# Shaping a minibinder against an MSMEG_0570 family protein

The target is a nitrogen starvation response protein of the MSMEG_0570 family, from Gammaproteobacteria. Its binding site consists mainly of two helices and the loop between them, along with a charged patch near the start of the chain.

Target sequence, possibly one domain of the protein: MPEVRFRVRWPDHQQTLCYSPSSTIKDALRLNHPYGVSEFVQRCTAALEHASARVAQKYGMGCGQALAQITVIQSRARPFMDDPDARITVEHFED

Starting minibinder, 86 residues: HLRLTRRQFERVLDYMARRLNLSPAQRRDYERMVREADRKVFSRDDDEIRIHIFGNFFYLFVKENGLGAEVAQAFFEYLDRVARHD

All structures and outcomes here come from computation, and none from measurement.

In the starting design, the binder's third helix meets the target loop at Met61, Gly62 and Cys63. Its fourth helix lies along the target helix bearing Gly64, Gln65, Ala68, Thr71 and Val72, and its tail end reaches the target's Glu3 and Arg5. Each round makes one change to the template, meaning the best design so far.

## The fourth helix and outlying positions

Round 1 makes the change Q73E in the binder's fourth helix, where Gln73 rests against target Val72. Predicted affinity after Q73E stands far below that of the template. The variant has no reliably modelled placement, so contacts cannot explain the drop, and the template is kept.

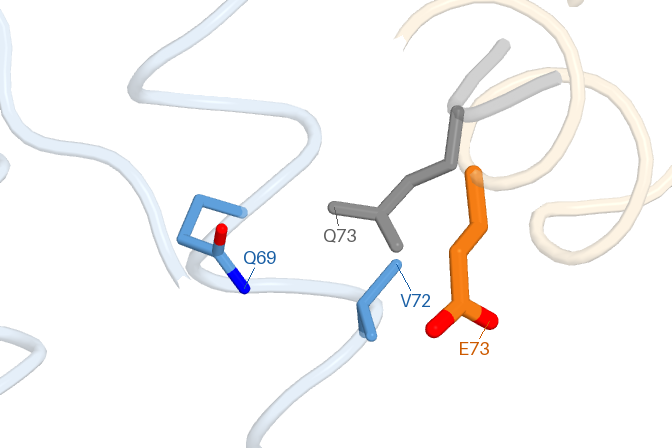
Q73E beside target Gln69 and Val72, with the old side chain in gray, the new one in orange and target residues in blue. These views use one predicted model apiece and draw its polar contacts as dashes; the text counts only contacts that most of the models share.

Round 2 tries S43R in the second helix, where binder Ser43 has no steady contact with the target. The binder with S43R is predicted to be a far weaker hit than the template. Again no dependable complex emerges. The cause is unclear, but a position outside the interface is evidently not always free to vary.

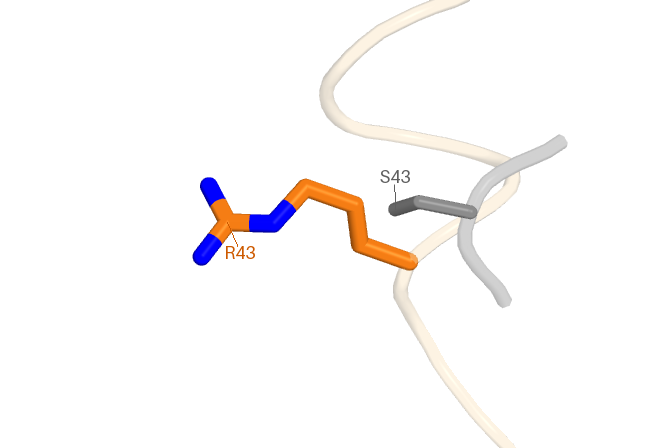
S43R, with no target residue near enough to be drawn.

Round 3 tests F76A, at a binder ring that lies against target Gly64 and Gln65. Swap in alanine and the design ends up a much weaker binder in the prediction, with no trustworthy position on the target. Glycine leaves a helix backbone exposed, and alanine is probably too small to cover that surface as a ring can.

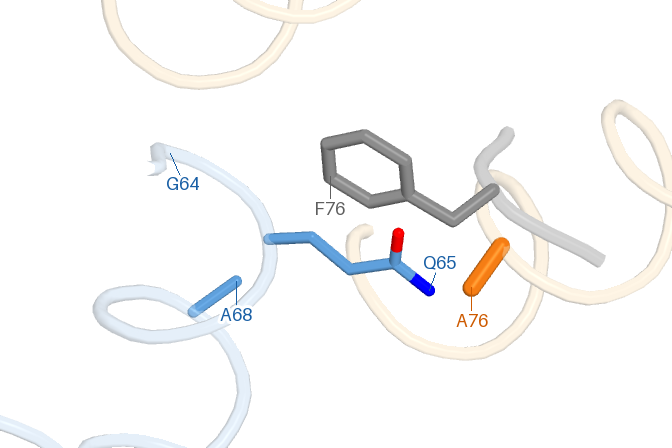
F76A laid onto the earlier design's pose, with target Gly64, Gln65 and Ala68.

Round 4 brings R84N to the binder's tail, where Arg84 forms a salt bridge with target Glu3 while sitting near the positive charge of target Arg5. Computed affinity after R84N falls far below the template's, and the binding geometry becomes uncertain. Asparagine removes both the attraction and the repulsion, and in this template the attraction may matter more.

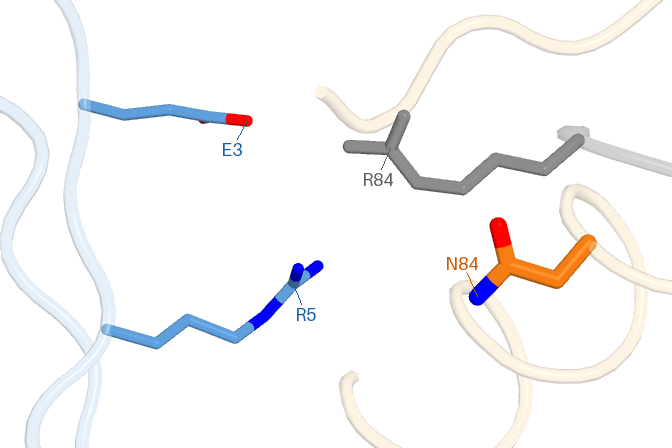
R84N with target Glu3 and Arg5.

Round 5 returns with F76L to the ring over target Gly64 and Gln65. The binder with F76L is modelled as a far weaker hit. Leu76 touches target Gln65 and Ala68, while binder His52 loses its packing against target Met61 and its hydrogen bonds to the backbone of Met61 and Gly62. Taken with alanine, this suggests that position 76 needs a broad, flat face as well as hydrophobicity. The starting design remains the template.

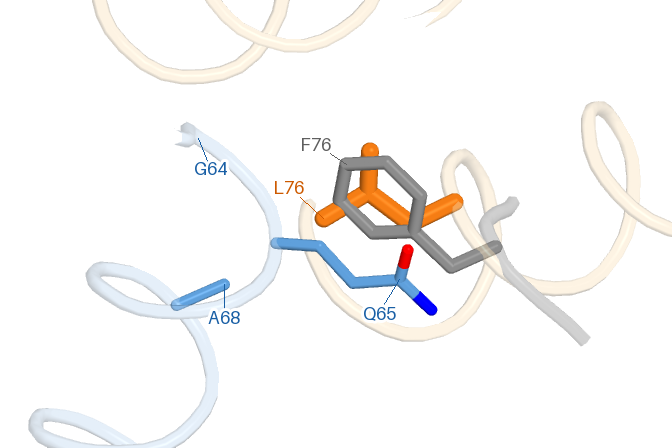
F76L with target Gly64, Gln65 and Ala68.

Round 6 introduces A72Y, where binder Ala72 only grazes target Ala68. Swap in tyrosine and the design ends up a stronger predicted binder, so A72Y is carried forward. Tyr72 lies against target Ala68 and Thr71, probably filling space above these short side chains. Binder His52 loses the same loop contacts as in round 5, so that loss alone need not weaken a design.

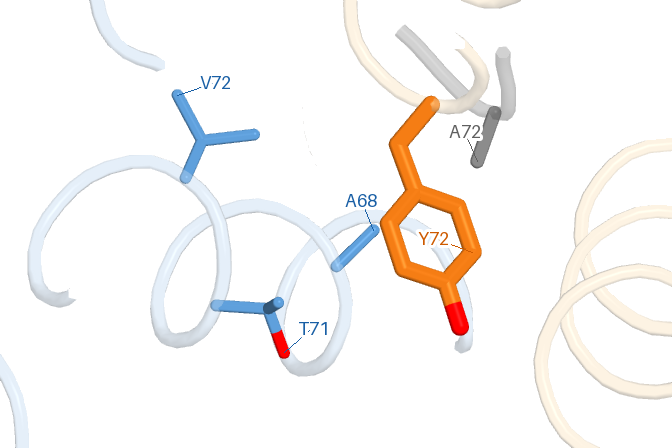
A72Y with target Ala68, Thr71 and Val72.

Round 7 repeats Q73E on the new template, in which binder Gln73 only brushes target Val72. Predicted affinity after Q73E stands above that of the template, and the change is kept. Glu73 packs against target Val72 and forms a salt bridge with target Arg76. Perhaps the neighboring Tyr72 steadies the helix enough for glutamate to make these contacts. The contrast with round 1 shows that a change's effect depends on the design that receives it.

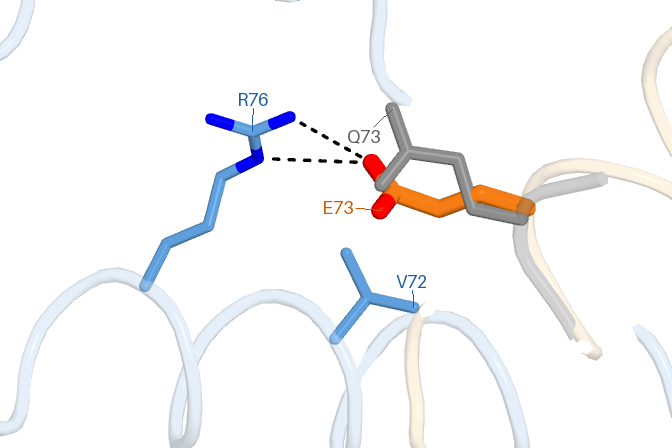
Q73E with target Val72 and Arg76.

## The amino terminus and the third helix

Round 8 tries L2A, in a binder loop where Leu2 makes glancing contact with target Glu3. The binder with L2A is predicted to be a hit comparable to the template. Ala2 has no lasting target contact, which suggests that the leucine contributes little there. The template keeps Leu2.

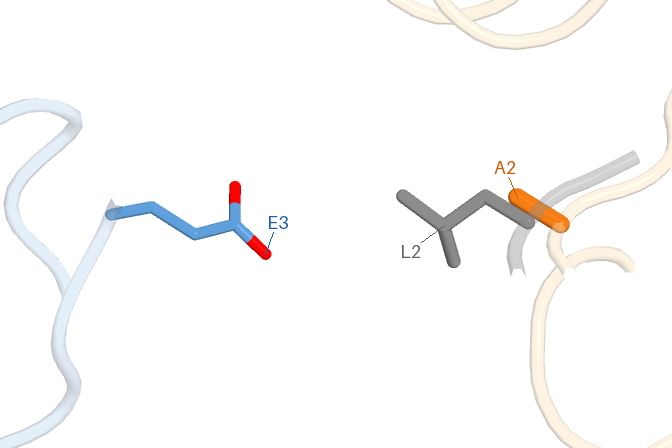
L2A with target Glu3.

Round 9 places H52L in the third helix, where binder His52 now only skims target Tyr19, Val55 and Cys63. Swap in leucine and the design is expected to bind more strongly, so H52L joins the template. Leu52 nestles among target Val55, Tyr59, Met61 and Cys63. This largely nonpolar cluster probably suits leucine better than a polar histidine that has already lost its backbone hydrogen bonds.

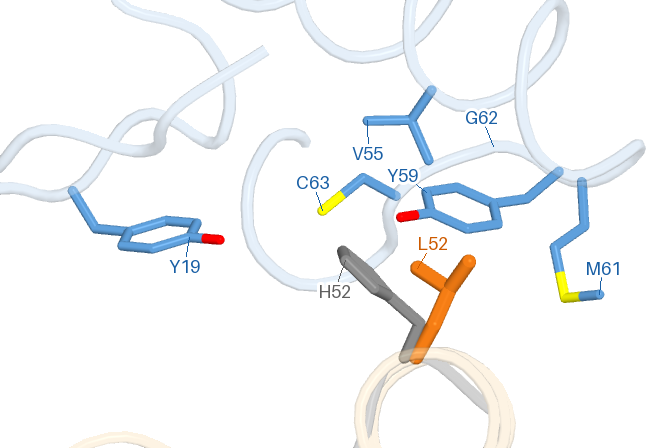
H52L with target Tyr19, Val55, Tyr59, Met61, Gly62 and Cys63.

Round 10 tests Y59F, where the binder's own Tyr59 sits against target Gly64, Leu67 and Ala68. Modelled affinity after Y59F stands below that of the template, so tyrosine stays. Phe59 touches the same residues, and binder Arg84 even regains a salt bridge with target Glu3. These contacts do not account for the loss, though the hydroxyl may help by keeping the ring's edge compatible with water.

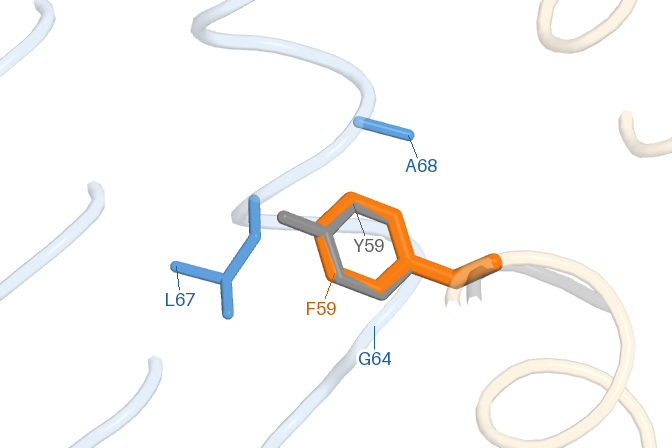
Y59F with target Gly64, Leu67 and Ala68.

## Charged and aromatic side chains on the helices

Round 11 makes the change E73W, where binder Glu73 touches target Val72 and pairs with target Arg76. The binder with E73W is a weaker predicted hit and is set aside. Trp73 keeps the Val72 contact but cannot form the salt bridge, and its bulky ring may fit this spot poorly.

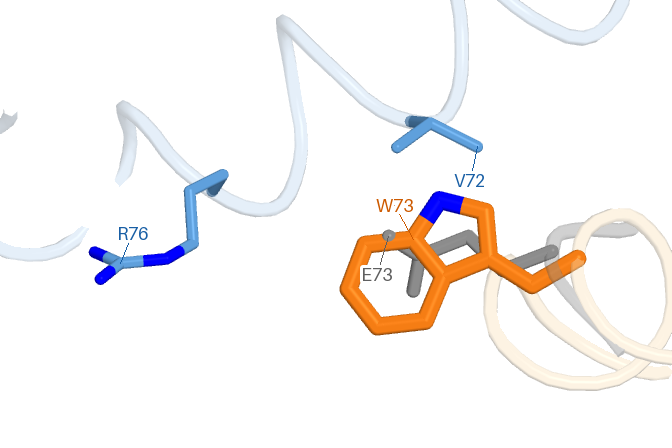
E73W with target Val72 and Arg76.

Round 12 applies E73Q to the same glutamate, with its contacts to target Val72 and Arg76. Swap glutamine back in and the design is predicted to bind much like the template, which retains Glu73. Gln73 rests on Val72 without a salt bridge. The bridge thus seems dispensable once Leu52 is present, and tryptophan's penalty more likely reflects its size or low polarity.

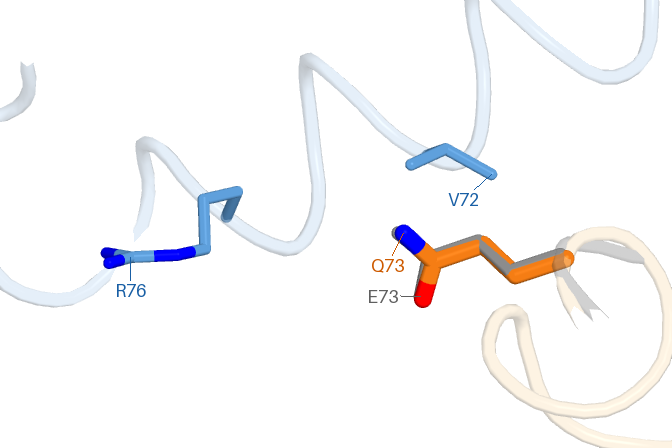
E73Q with target Val72 and Arg76.

Round 13 tries D80E, where binder Asp80 forms a salt bridge with target Arg5. Computed affinity after D80E stands about level with the template's, and Asp80 stays. Glu80 preserves the bridge, so either acid appears to serve. Binder Arg84 no longer lies close to target Arg5, but easing that repulsion brings no evident gain.

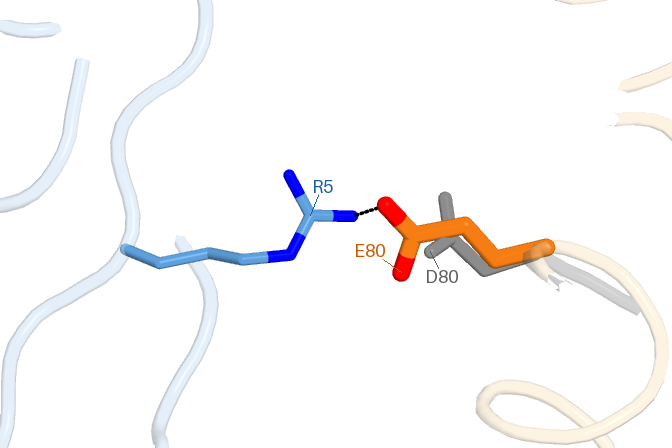
D80E with target Arg5.

Round 14 introduces F76Y, with binder Phe76 now lying on target Gln65 and Ala68. The binder with F76Y is modelled as a comparable hit, and the change is not adopted. Tyr76 keeps both contacts and adds a hydrogen bond to the backbone of Gln65. That bond may only repay the cost of taking the hydroxyl out of water.

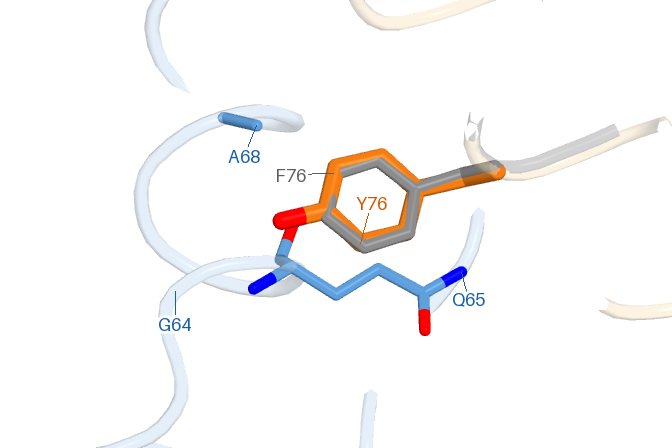
F76Y with target Gly64, Gln65 and Ala68.

Round 15 reverses a charge in the first helix with E10R, where binder Glu10 has no regular target partner. Swap in arginine and predicted binding ends up about the same, so the template is unchanged. Arg10 finds no steady partner either, which probably explains the indifference.

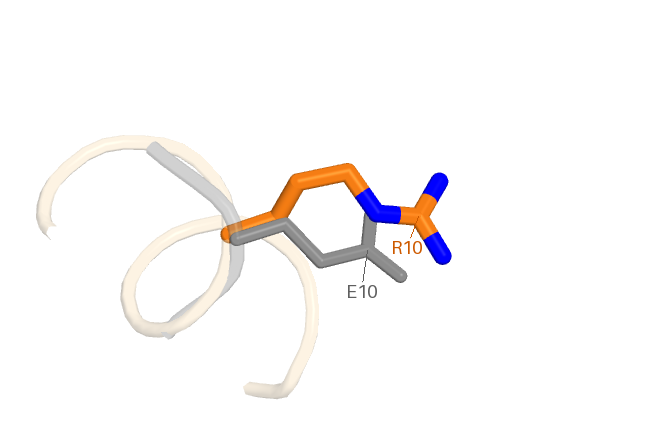
E10R, with no target residue close enough to appear.

Round 16 tests Y72W, where binder Tyr72 covers target Ala68 and Thr71. Predicted affinity after Y72W stands far below that of the template, and tyrosine is retained. Trp72 keeps the Ala68 contact but loses Thr71. Since tyrosine outperforms both alanine and tryptophan, fit seems to matter more here than sheer size.

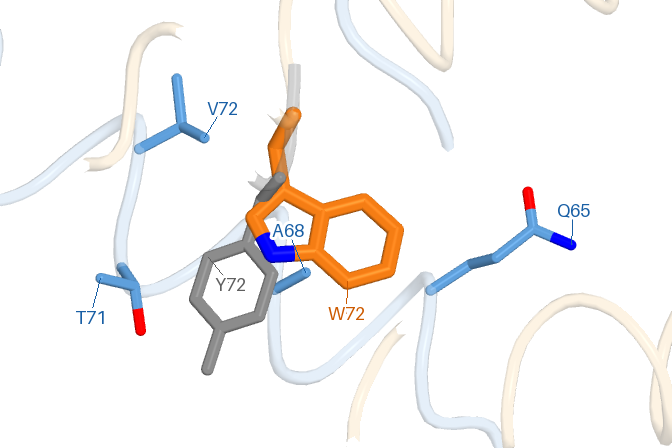
Y72W with target Gln65, Ala68, Thr71 and Val72.

## The interface as a whole

The best design carries H52L/A72Y/Q73E. It is predicted to bind far better than the starting design, and its interface is modelled with confidence.

Final sequence: HLRLTRRQFERVLDYMARRLNLSPAQRRDYERMVREADRKVFSRDDDEIRILIFGNFFYLFVKENGLGAEVYEAFFEYLDRVARHD

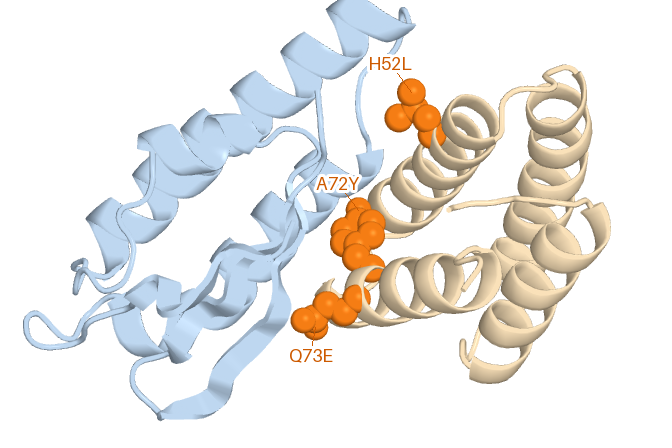
The whole final complex, with the target in pale blue, the binder in pale orange and the side chains that differ from the start as orange spheres.

On the binder's third helix, the predictions favor leucine at 52 for the target's nonpolar cluster, and tyrosine over phenylalanine at 59. Binder Asn56 hydrogen-bonds to the backbone of target Gly62 and Gly64, binder Glu48 and Ile49 engage target Tyr59, and binder Ile53 rests on target Met61. These four binder positions are untested, as is Ala69, which meets target Thr71 and Val72.

On the fourth helix, the predictions favor tyrosine at 72 and phenylalanine or tyrosine at 76, covering the target helix around Ala68. Position 73 suits glutamate facing target Arg76 once Tyr72 is present, although glutamine does about as well in the final design. Either acid at 80 pairs with target Arg5.

The predictions argue against alanine or leucine at 76, tryptophan at 72 or 73 and, at least in the starting design, S43R and R84N. Overall, they favor closely fitted nonpolar and aromatic side chains at the center of the site, with polar or acidic ones facing the target's arginines.